# Designing a binder for SlyA

The target is the transcriptional regulator SlyA from Planctomycetaceae.

Target sequence: MLEHEFEESLGFWVFTAAHSIETAMNEELAAVGITFRQCQILACLAIHGEVVQNELADHLRVEPSSIVRILDRMERDGWIVRESDPDDRRRKIVRPTPQVEPIWRTIRTQGMSVKQRALEGIPEEAIPVVLNALRRLSENLSRDGSLPMNYSKVLGTPVTTEK

Starting binder: MSKNNRLYTPEELEEIKQVFAKMLREDVDSLGAYDLDEALDEALYAARYAVAAAVFDAPQRFTPEDIAKLTAELSEDVREAVREMKAR

Predicted complex (target, then binder):
């Protein structure tokens, strides 16, 4: 029988929490025909306006072939367009279309519902402590000490201060 | 690392596998109803991440052979779950 110390391990609970968030988001968004991965792509486009397809794969830690299939579907559904750079055929630029605007309202509503469920029973004062710890862990392990997606702008909280 | 240096037994590795397999099948069930190809890709990535997370927590408790076997078995379980959904 596995020791209880395995379930007290940082790596296990980081994986488990991330996985639970993704699963819950996919369940909530199924009714509107979008996946959590597609939401992450749209969020990246909202922050940057446009992105290079290969850089998107790197930022999201997704295989290049998988990102292509996901983007093909999003383009087919009218949410993005892609344009090849005539000077470098390896550079495909991904841009959102206006069809994403009503989807964003739904994503925010469903995301808030998942967040409310996820935080149930967690004291408000614990949240900034957890955020700081996870941010510090991510910075300590990144190769240049920075956050890969600048998620602080998306999350609406300061990078360096407590709430 | 510091607390326990013995390798996991085959029975303990199987328990670790089953913990992760349950989570990954939930992924396939949830996302696969919408897009089976995406569900497969996401769950295969999650399988590799789960093993990496377990190794990060206690690298001294796995051999390289344990890591490869656990990864392969989780990946096959994910593929089987997707095949079962396709057969519906």
């Amino acid at each position: 029988m596995l020791e209880h110390e395995f379930e007290e391990s940082l790596g296990f609970w980081v994986f488990t929490a991330a996985h639970s968030i993704e699963t819950a988001m996919n369940e909530e968004l199924a009714a509107v025909g979008i996946t959590f991965r597609q939401c992450q792509i749209l969020a990246c486009l909202a922050i940057h306006g446009e992105v290079v397809q290969n850089e998107l794969a790197d930022h999201l830690r997704v295989e290049p072939s998988s990102i292509v299939r996901i983007l093909d579907r999003m383009e087919r559904d009218g949410w993005i367009v892609r344009e090849s750079d005539p000077d470098d055929r390896r550079r495909k630029i991904v841009r959102p279309t206006p069809q994403v605007e009503p989807i964003w309202r739904t994503i925010r509503t469903q995301g808030m519902s998942v967040k409310q469920r996820a935080l149930e029973g967690i004291p408000e004062e614990a949240i900034p402590v957890v955020l700081n710890a996870l941010r510090r862990l991510s910075e300590n392990l990144s190769r240049d000490g920075s956050l890969p997606m600048n998620y602080s702008k998306v999350l609406g909280t300061p990078v360096t201060t407590e709430k | 690392m510091s607390k326990n240096n013995r390798l996991y037994t085959p029975e303990e590795l199987e328990e670790i596998k089953q913990v992760f397999a349950k989570m990954l099948r939930e992924d396939v069930d949830s996302l696969g109803a919408y897009d089976l190809d995406e569900a497969l890709d996401e769950a295969l990535y999650a399988a590799r991440y789960a093993v990496a997370a377990a190794v990060f927590d206690a690298p001294q408790r796995f051999t390289p052979e344990d890591i490869a076997k656990l990864t392969a078995e989780l990946s096959e379980d994910v593929r089987e779950a997707v095949r079962e959904m396709k057969a519906r």

All structures and effects here come from comparing computed models, not from measurements.

## Round 1: M23→S

Binder M23 lies against target F12 and F15, with a backbone hydrogen bond to H19. Does serine improve predicted recognition of the target?

Result: No, recognition worsens, and the starting design remains the incumbent. S23 hydrogen-bonds to H19 but is probably too short to cover the phenylalanines.

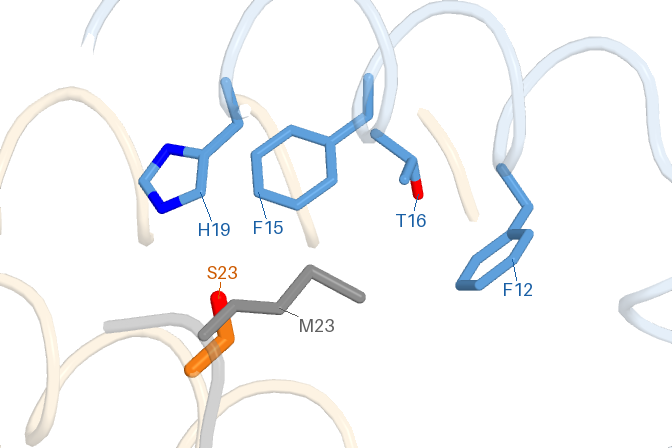
M23→S near target F12, F15, T16 and H19, with the old side chain gray, the new one orange and target residues blue. Throughout, dashed lines are the polar contacts of just the one model drawn; the text counts only contacts that most of the models share.

## Round 2: L24→V

Binder L24 only grazes target H19. Is valine expected to increase affinity?

Result: No, predicted affinity is about the same, and the incumbent stays. V24 finds no lasting partner, but there was apparently little to lose.

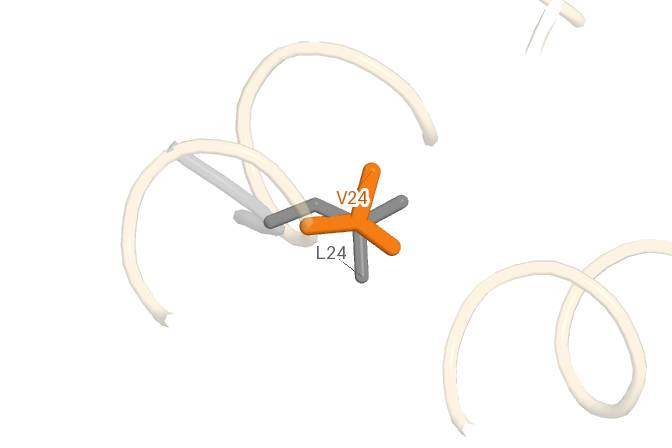
L24→V, with no target residue near enough to draw.

## Round 3: E38→L

Binder E38 hydrogen-bonds to target T35 and touches I70. Does leucine weaken or strengthen the modelled grip?

Result: Neither, and the change is set aside. L38 keeps the I70 contact, suggesting that the hydrogen bond is dispensable.

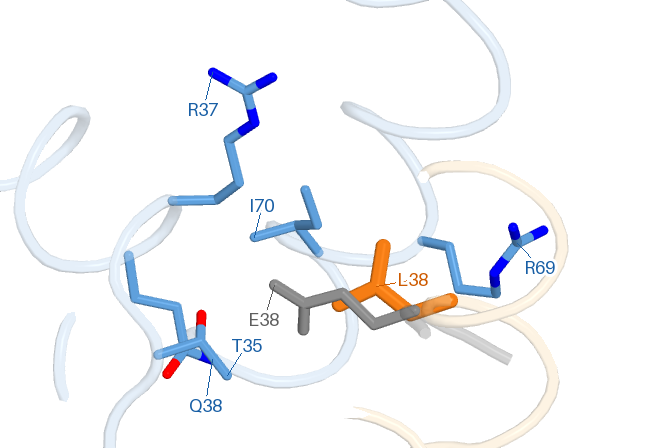
E38→L near target T35, R37, Q38, R69 and I70.

## Round 4: Y49→R

Binder Y49 rests against target F15. Could arginine cost the binder some grip?

Result: No, the predicted grip tightens, and this variant becomes the incumbent. R49 still meets F15 and adds a salt bridge to target E22. Its long stem and charged tip seem to suit these neighboring aromatic and acidic residues.

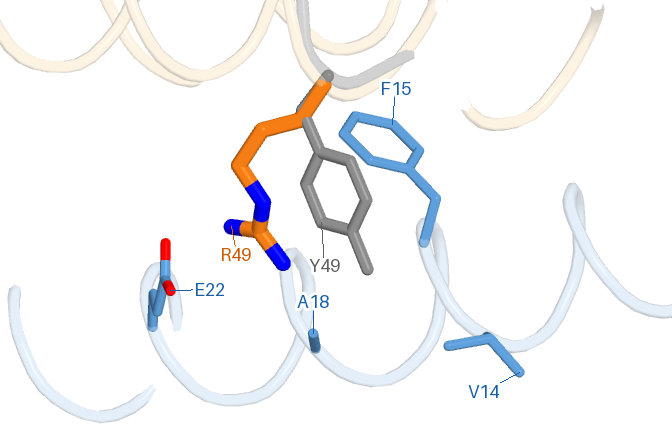
Y49→R near target V14, F15, A18 and E22.

## Round 5: D57→N

Binder D57 sits against target S9 and G11 and hydrogen-bonds to the backbone of G11 and F12. Does the asparagine variant hold on as well?

Result: No, it is predicted to hold far less well and is dropped. N57 retains only the S9 contact. Backbone NH groups at the start of a helix favor a carboxylate, which a neutral amide likely cannot replace here.

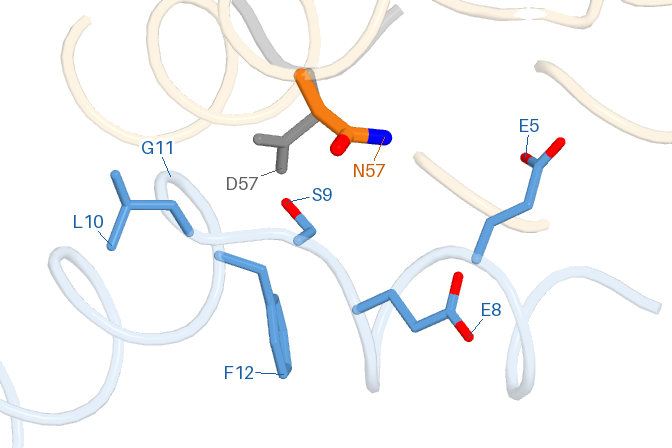
D57→N near target S9, L10, G11 and F12.

## Round 6: D27→S

Binder D27 hydrogen-bonds to target H19 and T23. Does serine improve recognition?

Result: Yes, predicted recognition improves, and the change is kept. S27 only brushes those residues, while binder M23 gains contact with target F12 and a backbone hydrogen bond to H19. The smaller side chain may let the helix settle better, though its own contacts do not explain the gain.

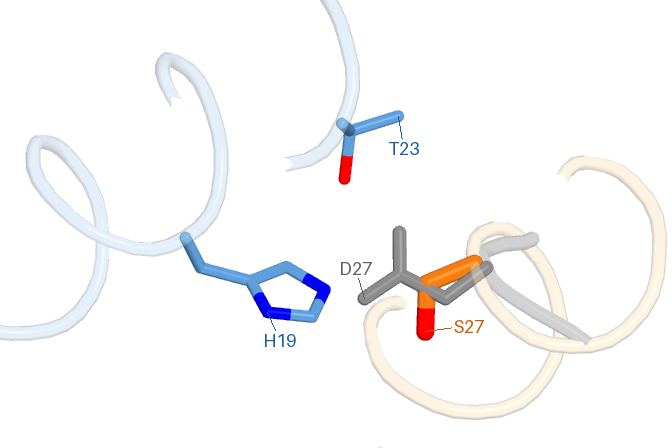
D27→S near target H19 and T23.

## Round 7: A50→Q

Binder A50 faces target F15. Is glutamine expected to increase affinity?

Result: No, a decrease is expected, so alanine stays. Q50 still touches F15, but binder F20 loses that ring and binder M23 loses target F12. The added bulk probably disturbs their fit.

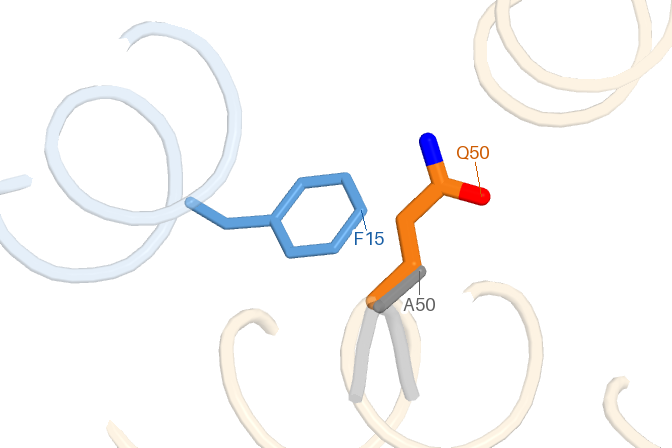
A50→Q beside target F15.

## Round 8: E38→Q

In the incumbent, binder E38 hydrogen-bonds to target T35 and Q38 and forms a salt bridge with R73. Does glutamine weaken or strengthen the grip?

Result: Neither, the modelled grip is essentially unchanged, and glutamate stays. The glutamine keeps the T35 bond and touches target I70. As with leucine, the charge appears nonessential.

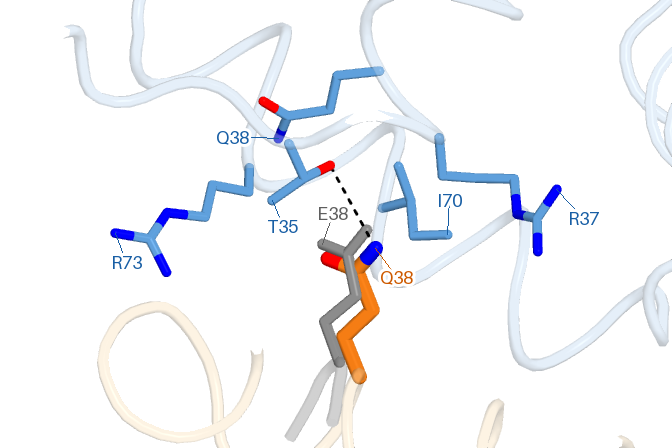
E38→Q near target T35, R37, Q38, I70 and R73.

## Round 9: M23→F

Binder M23 now contacts target F12, F15 and T16, and its backbone bonds to H19. Could phenylalanine cost some grip?

Result: Yes, the predicted grip loosens, and the change is discarded. F23 touches T16 and H19 but, like serine, misses both target phenylalanines. Reaching them seems to take methionine's length and flexibility.

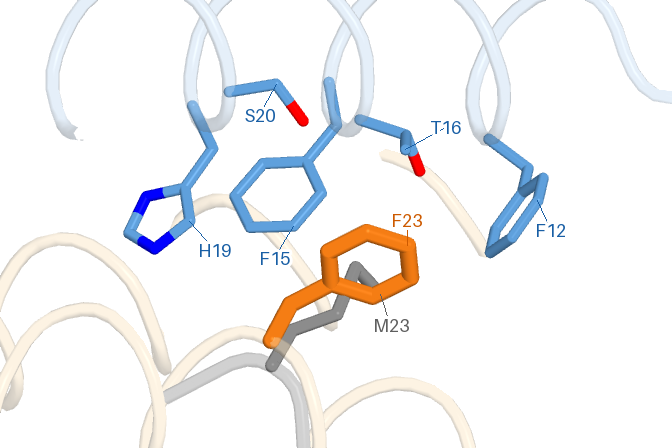
M23→F near target F12, F15, T16 and H19.

## Round 10: A50→Y

Binder A50 still lies against target F15. Does the tyrosine variant hold on as well?

Result: No, its predicted hold is far weaker, and the incumbent stands. Y50 reaches target F15 and H19, but binder F20 and M23 both lose F15. Together with glutamine, this suggests that larger side chains here displace useful neighbors.

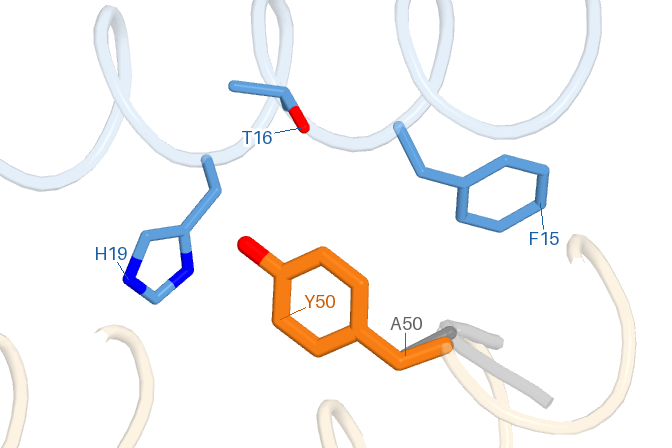
A50→Y near target F15, T16 and H19.

## Round 11: E38→D

Binder E38 engages target T35, Q38 and R73. Does aspartate improve recognition?

Result: No, modelled recognition worsens, so glutamate is retained. D38 is left with a salt bridge to target R69. Since leucine and glutamine are tolerated, reaching toward target T35 or I70 likely matters more than charge.

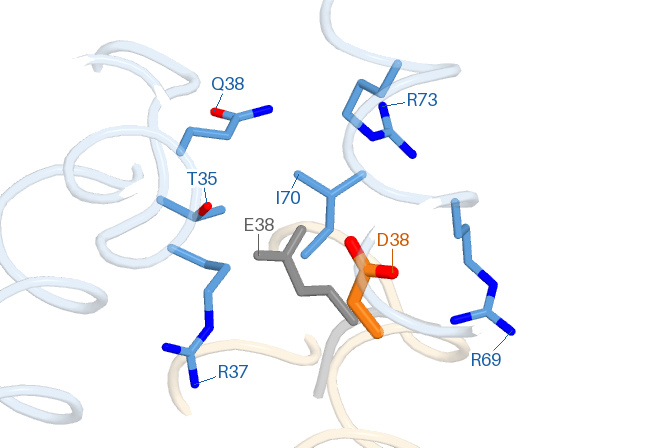
E38→D near target T35, Q38, R69, I70 and R73.

## Round 12: A53→G

Binder A53 nestles against target G11. Is glycine expected to increase affinity?

Result: No, a decrease is expected, and the change is not kept. G53 merely skims target G11 and F12. Removing the methyl group probably leaves a gap and may loosen the binder's helix.

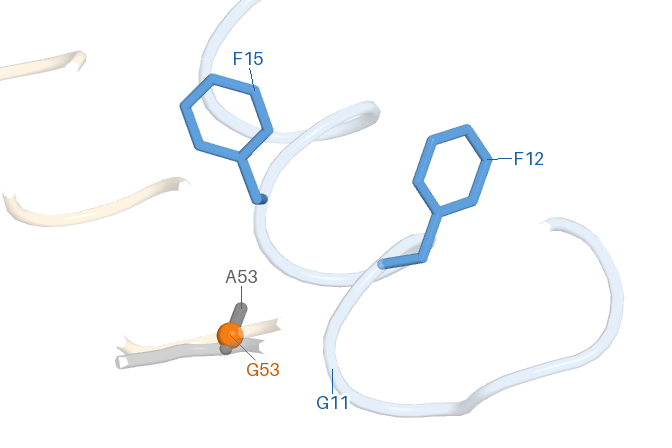
A53→G near target G11, F12 and F15.

## Round 13: D35→E

Binder D35, in a loop, leans on target R73 and forms a salt bridge with it. Does glutamate weaken or strengthen the grip?

Result: It strengthens the predicted grip, giving a new incumbent. E35 still lies along R73 but pairs with target R76. The extra length plausibly lets it use both arginines, although contacts also shift elsewhere.

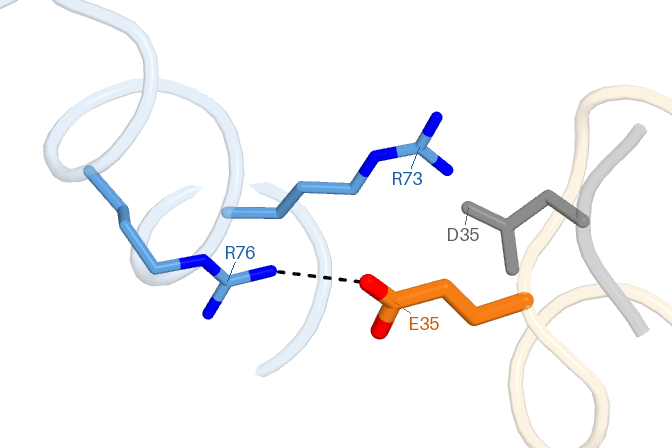
D35→E near target R73 and R76.

## Round 14: Y34→I

Binder Y34 contacts target N26, T35 and R37, hydrogen-bonding to N26 and the R37 backbone. Could isoleucine cost some grip?

Result: Yes, the modelled grip loosens, and tyrosine stays. I34 touches only T35, and binder Y45 loses target E63. Isoleucine presumably lacks the reach and hydroxyl group that this polar site favors.

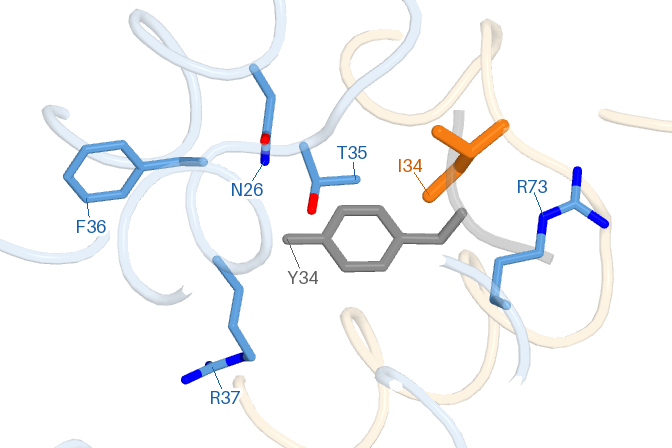
Y34→I near target N26, T35, F36, R37 and R73.

## Round 15: E42→W

Binder E42 forms a salt bridge with target R37. Does the tryptophan variant hold on as well?

Result: No, it is predicted to hold less well and is left behind. W42 touches target H19 and hydrogen-bonds to E22, but the salt bridge disappears and binder Y34 also loses R37. The new contacts apparently fail to compensate.

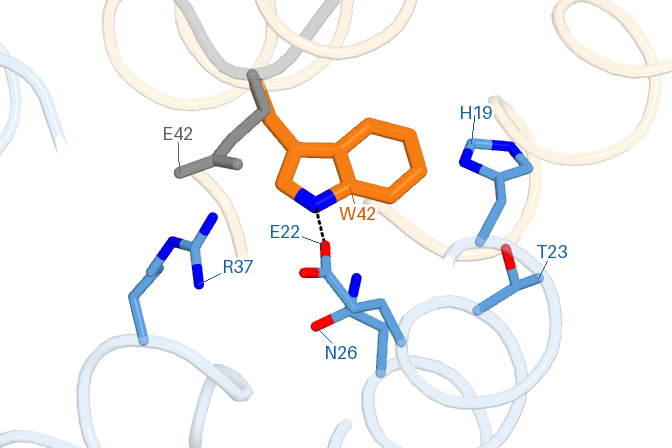
E42→W near target H19, E22, T23, N26 and R37.

## Round 16: L44→R

Binder L44 has no consistent partner on the target. Does arginine improve recognition?

Result: Yes, predicted recognition improves, and the change is adopted. R44 forms a salt bridge with target E63, which likely outweighs the contacts lost at target L2 and L10.

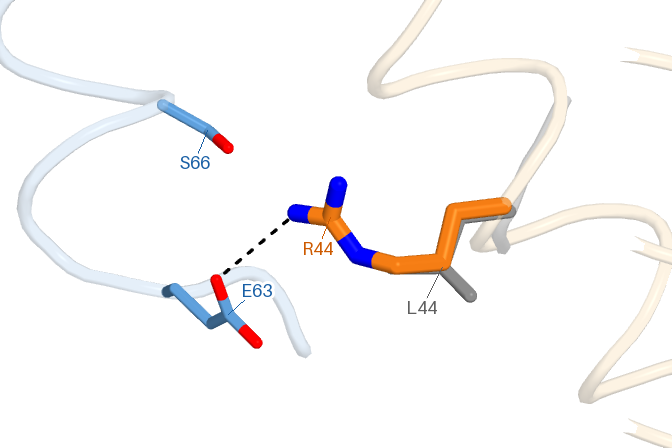
L44→R near target E63 and S66.

## The final design

The best design combines Y49→R, D27→S, D35→E and L44→R. Its interface is modelled with confidence, and it is predicted to bind far better than the starting design.

Final binder: MSKNNRLYTPEELEEIKQVFAKMLRESVDSLGAYELDEALDEARYAARRAVAAAVFDAPQRFTPEDIAKLTAELSEDVREAVREMKAR

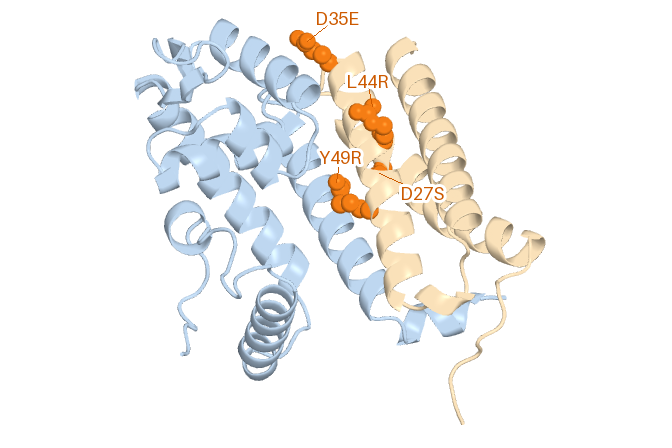
The final complex, with the target pale blue, the binder pale orange and the changed side chains as orange spheres.

## What SlyA wants from a binder

The predictions favor close nonpolar packing around target F12 and F15, supplied by binder F20, a flexible M23 and a small A50. Nearby, binder A53 fits against target G11, and the D57 carboxylate anchors the backbone of target G11 and F12.

Elsewhere they favor complementary charges with enough reach: binder R49 for target E22, R44 for E63, E35 for R76 and E42 for R37. Binder Y34 suits the polar site at target N26 and R37, and serine does better than aspartate at binder position 27. Position 38 accepts glutamate, glutamine or leucine, and position 24 tolerates valine.

The models argue most strongly against asparagine at binder position 57 and tyrosine at 50. They also disfavor glutamine at 50, serine or phenylalanine at 23, isoleucine at 34, aspartate at 38, tryptophan at 42 and glycine at 53.